The target is the protein component of bacterial ribonuclease P.

Target sequence: MKGFRLEKRRILGGRNEFNEIFNHGRRVSSKHFLLLTQKAEESKFAFTVSRKIGGAVRRNFAKRRLREILRLNQERLPEKIHIILQAKPGFERTNFELLSEEFVVLLKKIKPIN

Starting minibinder sequence: QPPFNFYDALIAAIKNGEIDEFVAAAEKNGFSLEEIIENADIVISYLEDVDPELYKKGDKAFKRLEEIEKERKAQ

The two are predicted to dock like this:
Amino acid sequence: MKGFRLEKRRILGGRNEFNEIFNHGRRVSSKHFLLLTQKAEESKFAFTVSRKIGGAVRRNFAKRRLREILRLNQERLPEKIHIILQAKPGFERTNFELLSEEFVVLLKKIKPIN
Amino acid sequence: QPPFNFYDALIAAIKNGEIDEFVAAAEKNGFSLEEIIENADIVISYLEDVDPELYKKGDKAFKRLEEIEKERKAQ
């Protein structure tokens, strides 16, 4: 299986795409994640880090971890979905394996989607 | 006049610096201050990747939102 790298075309980069999921998407959260989802024509993702996680180094580290966690769990995601995934305060200081387990539990809140 | 759009209103406020006016408008349209800060956090954090120049102004806007929150808690 090809490793999932987020190509530029899979990034939620349009104002209308972001605004749509922001206003109408399904929102679920856990201690360290906020997840917004919306059924779409193709899969697109945005990764954000809460403004409360300060410092460019910590914010970049958190963003890389967010991308990796989504990448490792992409087969658990519905197909044809827009996702905004935000790291909440404390994410940057939490063990990766614990975050991964938390994310899997969070994904169960959006499945089944009918 | 068009209906209130949180995203568009916030972006305009980031550009023009009228953060207090934005908060008043959002509250008039049913947002609590807590909701304003939570939603602004999502939008401004998104700008970091898609519009870094506007993100710099958004950072200042977020600091003003936090100042407003502190001012109201001190009352």

Nothing here was measured: all structures and effects on binding are computed predictions.

## Round 1

Problem: What does N5L, in the binder's opening loop, do to the starting design?

Solution: It is predicted to be harmless, with no gain. The asparagine only grazes target N19 and N23, and leucine finds no lasting partner, so little is at stake in this setting. Elsewhere, binder D49 loses its salt bridge to target R67. The starting design remains the incumbent, the best so far.

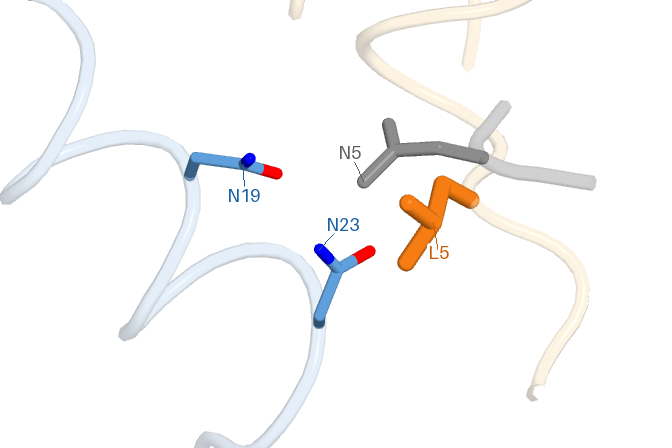
N5L near target N19 and N23, with the old side chain in gray, the new one in orange and target residues in blue. Each close-up shows one of several predicted models, with close polar atoms joined by dashes; the text goes by what most predictions agree on, which may be fewer bonds.

## Round 2

Problem: How does the binder fare with N5L+V43I+E66L, spanning the loop and helices 3 and 4?

Solution: The combination is predicted to be tolerated, and the incumbent stays. Valine 43 rests against target F22, and the longer isoleucine also reaches F18. L5 again has no partner, while L66, like the glutamate before it, only brushes target K52. Polar links from binder E48, D49 and Y55 to target K63, R67 and R59 disappear, perhaps offsetting the added packing.

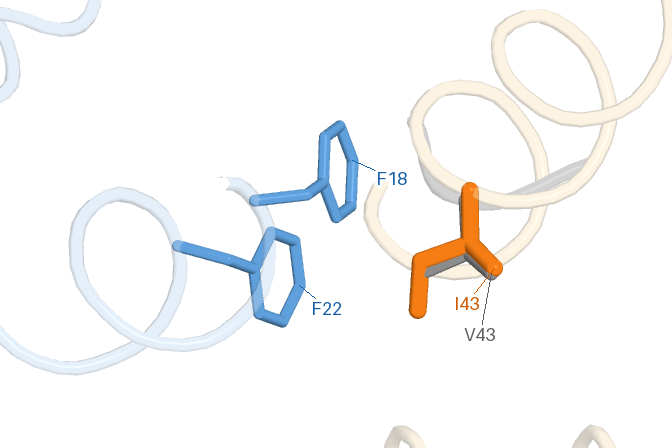
V43I beside target F18 and F22.

## Round 3

Problem: What does V43I do alone?

Solution: It is expected neither to help nor to hurt, and is not kept. Isoleucine again extends the contact from target F22 to F18. Both side chains are branched and hydrophobic, and either seems to suit this aromatic patch.

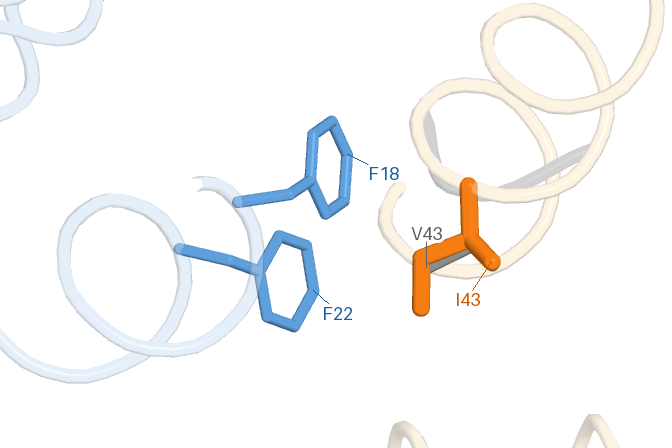
V43I with target F18 and F22.

## Round 4

Problem: What follows from S45L+E48H in helix 3 together with D59P in helix 4?

Solution: The set is predicted to be severely damaging and is discarded. In the incumbent, S45 lies against target T48 and hydrogen-bonds to the V49 backbone, E48 forms salt bridges with target R59 and K63, and D59 pairs with target R51. The mutant cannot be placed reliably. Lost negative charge, crowding by leucine or a proline-distorted helix could each contribute.

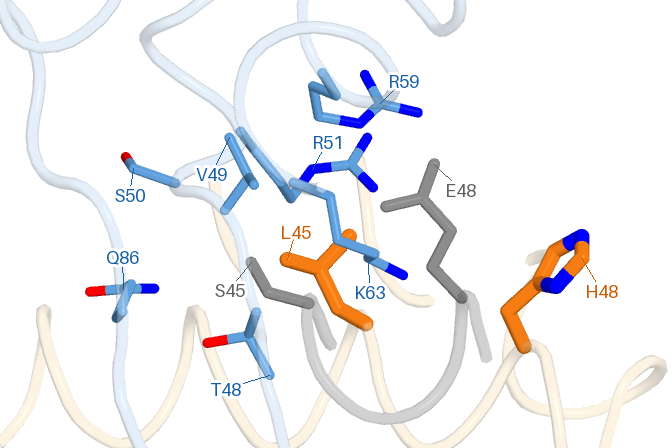
S45L and E48H amid target T48, V49, R59 and K63.

## Round 5

Problem: Does K15R, in helix 1, make a difference?

Solution: The swap is predicted to be harmless but brings no benefit, so it is left out. Neither lysine nor arginine keeps in contact with the target, and the positive charge is preserved.

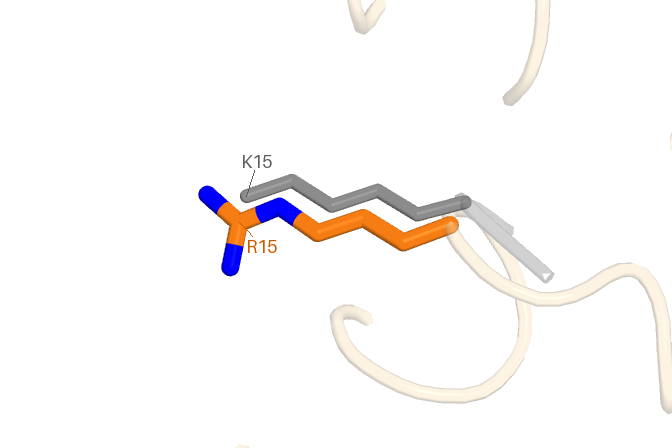
K15R, with no target residue close enough to draw.

## Round 6

Problem: How does helix 3 take N39D+D41S+V43M?

Solution: Together they are expected to hurt badly, and the incumbent stands. Originally, N39 and V43 meet target F22, N39 hydrogen-bonds to target R27, and D41 engages target S50 and R51. With no trustworthy arrangement for the mutant complex, the contacts cannot show which mutation is responsible.

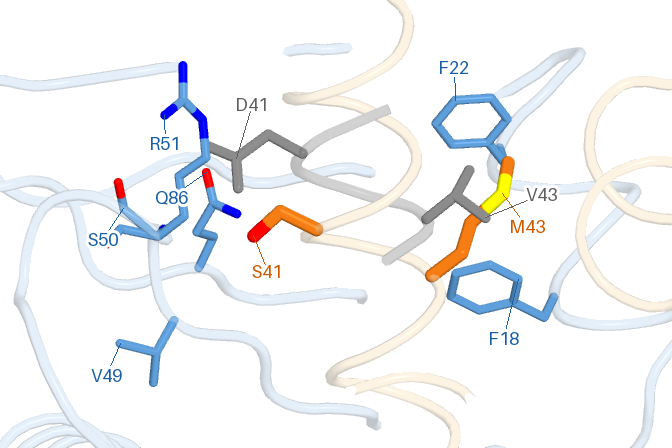
D41S and V43M with target F18, F22, S50 and R51.

## Round 7

Problem: What is the effect of D41S by itself?

Solution: It is predicted to be harmful, though less so than the triple mutation, and is dropped. Serine keeps the hydrogen bond to the target R51 backbone but gives up the one to S50, along with the packing against both residues. A new hydrogen bond from binder D8 to target N19 does not make up for this. Aspartate's reach and charge probably suit this basic loop better.

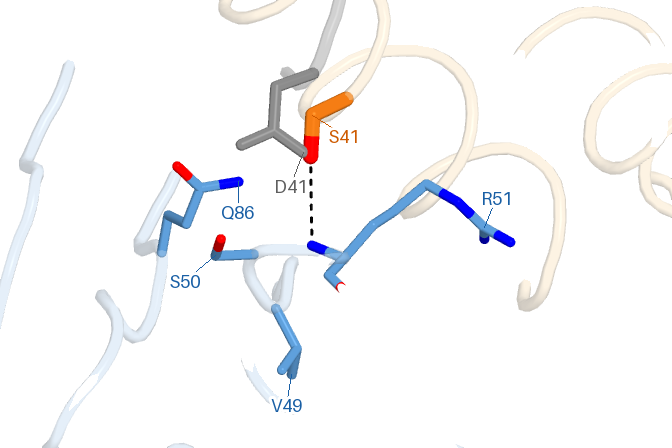
D41S next to target S50 and R51.

## Round 8

Problem: What happens when D49R reverses a charge in helix 3?

Solution: The reversal is predicted to be tolerated, without displacing the incumbent. Aspartate forms salt bridges with target K63 and R67, whereas arginine puts a positive charge near R67. Binder D8 and E48 also lose salt bridges, to target R15 and K63, while binder I42 gains contact with target F18. The contacts do not readily explain so mild a result.

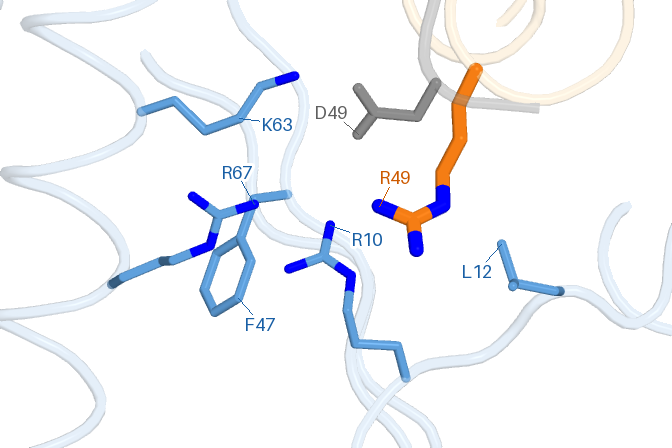
D49R near target K63 and R67.

## Round 9

Problem: Does shortening an acidic side chain in helix 4, through E66D, matter?

Solution: No real change is predicted: the mutation is harmless and is not retained. Glutamate only skims target K52, and aspartate has no regular contact at all. The position appears peripheral.

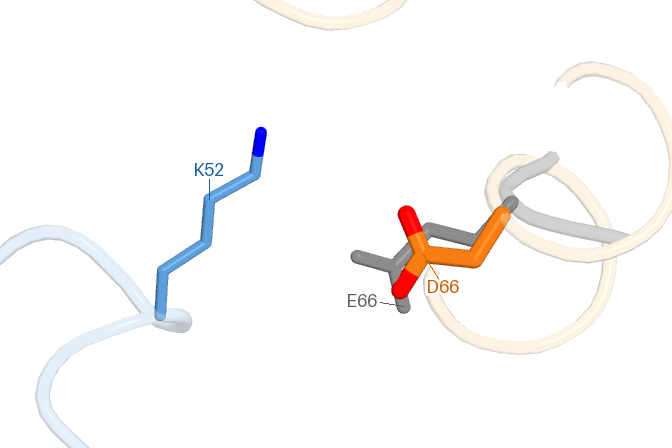
E66D near target K52.

## Round 10

Problem: What comes of E35R+V43I+E66L, across helices 3 and 4?

Solution: This combination is predicted to be advantageous and becomes the incumbent. Where E35 had no partner, arginine lies against target R27 despite their shared charge, as the flat ends of arginines sometimes can. I43 stays against target F22, and L66 hardly meets K52.

Nearby, binder F6 gains a backbone hydrogen bond with target N19, and binder D8 and I42 settle against target R15 and F18, though some other contacts fade. E35R is the new ingredient, but it is never tested alone, so the credit belongs to the set.

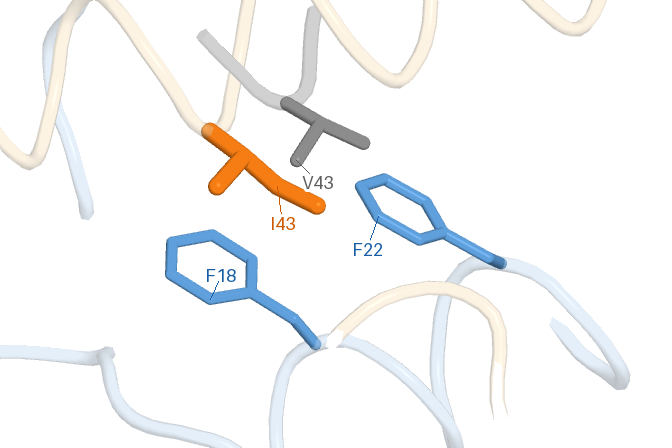
V43I alongside target F18 and F22.

## Round 11

Problem: How does the new incumbent respond to E48N+D49E+L66F?

Solution: The trio is predicted to be highly damaging and is rejected. E48 had salt bridges to target R51 and R59, and neutral asparagine replaces neither. E49 preserves the bridge to target K63, and F66 makes fuller contact with target K52. Losing the charge at 48 is a plausible cause, although it is not isolated here.

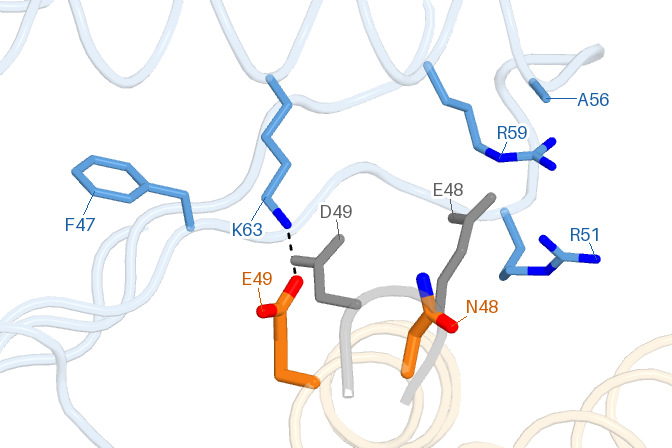
D49E and E48N with target R51, R59 and K63.

## Round 12

Problem: What results from D8E+R35W+Y55G, in helices 1, 3 and 4?

Solution: These mutations are expected to hurt, so none is carried forward. E8 retains the salt bridge to target R15 but not the close packing. Tryptophan abandons R35's contact with target R27. Glycine removes the tyrosine that lay along target R51 and hydrogen-bonded to R51 and R59, and it may also loosen the helix. Any of these could matter.

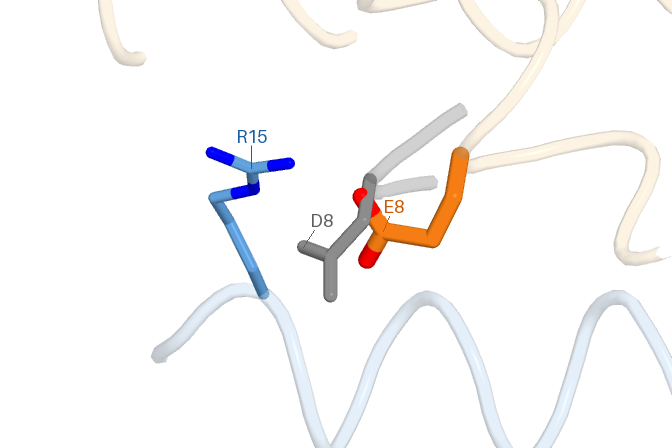
D8E facing target R15.

## Round 13

Problem: What does N5L do on the present incumbent?

Solution: Here it is predicted to be helpful, and it is kept. Asparagine's hydrogen bond to target N19 gives way to leucine resting against that residue. Binder D8 now hydrogen-bonds to N19, and binder F4 gains a backbone hydrogen bond with target N23. In rounds 1 and 2 this leucine had no partner, which suggests that its value depends on how the rest of the binder positions the loop.

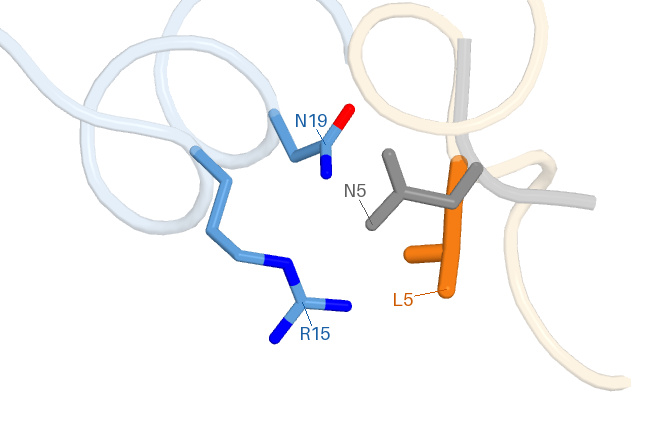
N5L beside target R15 and N19.

## Round 14

Problem: What does trimming a side chain in helix 3 with I44V achieve?

Solution: The trim is predicted to be tolerated, leaving the incumbent in place. Valine sits against target R51, which isoleucine only grazed, yet no advantage follows. Either branched residue seems adequate here.

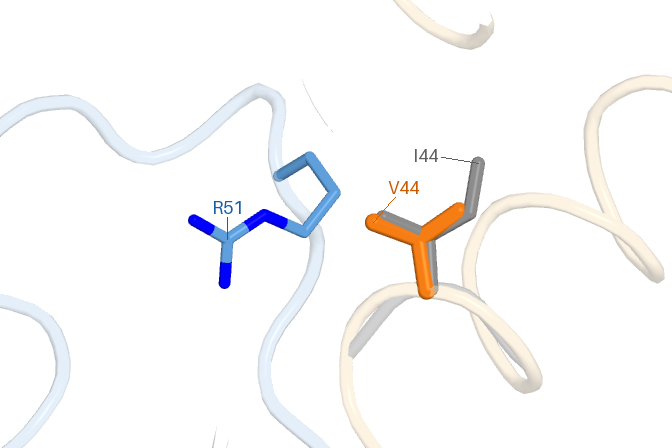
I44V next to target R51.

## Round 15

Problem: What happens when Y46L replaces an aromatic ring in helix 3?

Solution: The mutation is expected to help and joins the incumbent. Tyrosine contacted target G13 and F18 and hydrogen-bonded to the G14 backbone. Leucine gives up that bond and nestles between target F18 and T48. Binder Y7 and D8 also regain packing with target N19 and R15, though binder F6 leaves target F22. A compact hydrophobic side chain may fit this spot better, letting helix 1 settle differently.

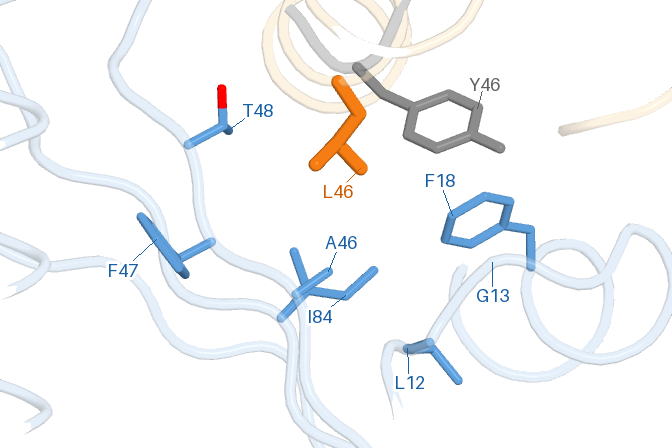
Y46L among target G13, F18 and T48.

## Round 16

Problem: How does the design fare with L5F+L46F+Y55D, in the opening loop and helices 3 and 4?

Solution: A strongly harmful effect is predicted, and the incumbent is unchanged. F5 loses leucine's contact with target N19. F46 still meets target F18 and T48 and also reaches G13. D55 trades tyrosine's packing and hydrogen bond with target R51 for a salt bridge. Those new contacts do not rescue the set, and the blame cannot be pinned on one mutation.

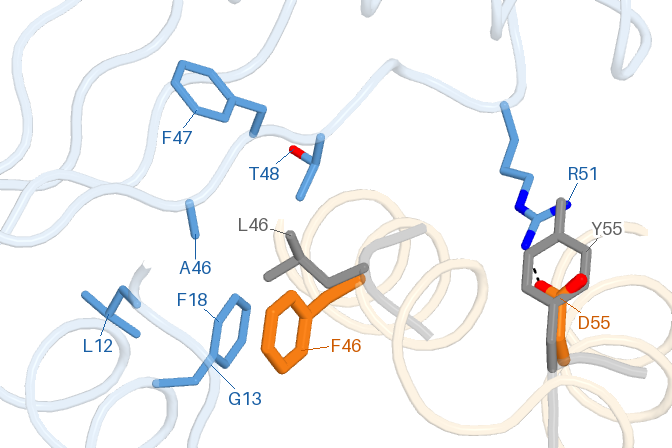
L46F and Y55D with target G13, F18, T48 and R51.

## Round 17

Problem: What does a small polar residue, introduced by L46S, do in helix 3?

Solution: It is predicted to be very damaging, so leucine stays. Serine still touches target F18 but no longer T48, and binder Y7 and D8 lose their packing with target N19 and R15. Since both leucine and tyrosine fare better, this site probably needs nonpolar bulk that serine cannot supply.

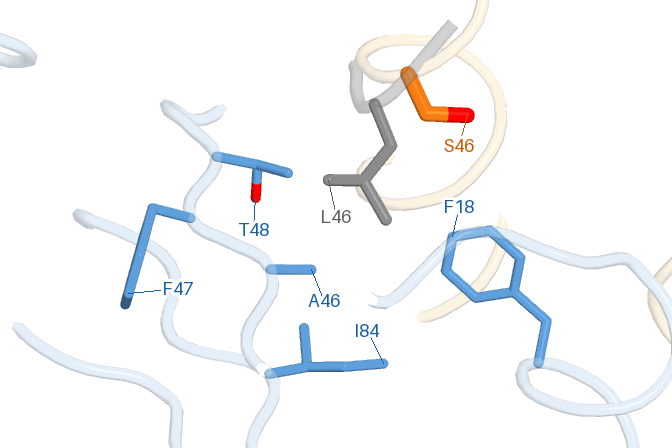
L46S near target F18 and T48.

## Round 18

Problem: What is the effect of adding a methyl group in helix 3 through S45T?

Solution: The addition is predicted to be harmless, with no improvement, and is not adopted. Threonine stays against target T48 but loses serine's hydrogen bond to the V49 backbone. Binder E48 loses its salt bridges to target R59 and K63, while binder Y55 gains a hydrogen bond to R59. The contacts leave it unclear why these losses cost so little.

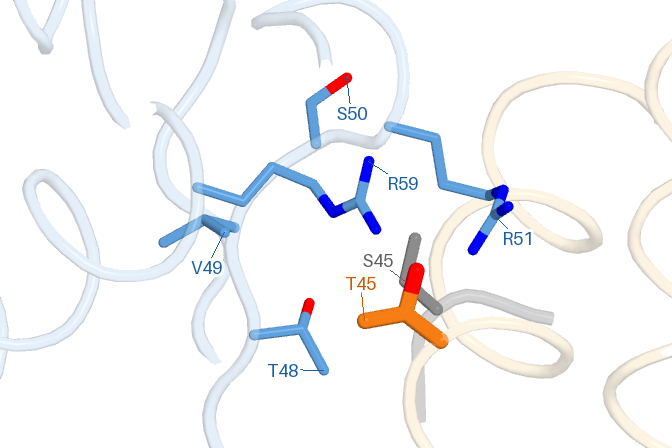
S45T beside target T48, V49 and R59.

## What the target favors

The best design is the incumbent from round 15. It carries N5L+E35R+V43I+Y46L+E66L and is predicted to be far better than the start.

Final sequence: QPPFLFYDALIAAIKNGEIDEFVAAAEKNGFSLERIIENADIIISLLEDVDPELYKKGDKAFKRLLEIEKERKAQ

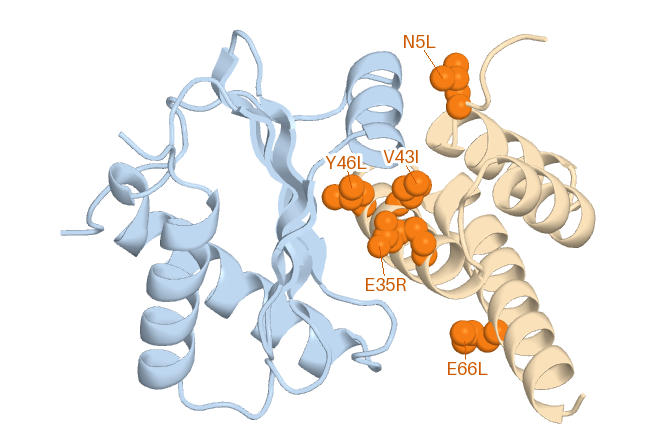
The whole final complex, with the target in pale blue, the binder in pale orange and side chains that differ from the start as orange spheres.

The predictions favor hydrophobic cover for the target's aromatic patch. Binder Y7 and L46 meet target F18, while N39, I42 and I43 meet F22. Leucine is the best residue tried at 46, and valine or isoleucine serves at 43. Along the neighboring target helix surface, binder D8 pairs with R15, and leucine at 5 is favored when it can reach N19. Binder R35, E38 and N39 gather around target R27.

On the target's basic side, the predictions favor aspartate at binder position 41, hydrogen-bonding to target S50, Q86 and the R51 backbone. Binder Y55, D59 and F62 surround target R51, and E48 pairs with R59 and K63. Serine or threonine serves at 45, against target T48. Positions 15, 44, 49 and 66 show some latitude.

The clearest things the predictions warn against are serine at 46 and at 41. Removing the charge at 48 or the tyrosine at 55 also warrants caution, although those changes fare poorly only in combinations and are never tested alone.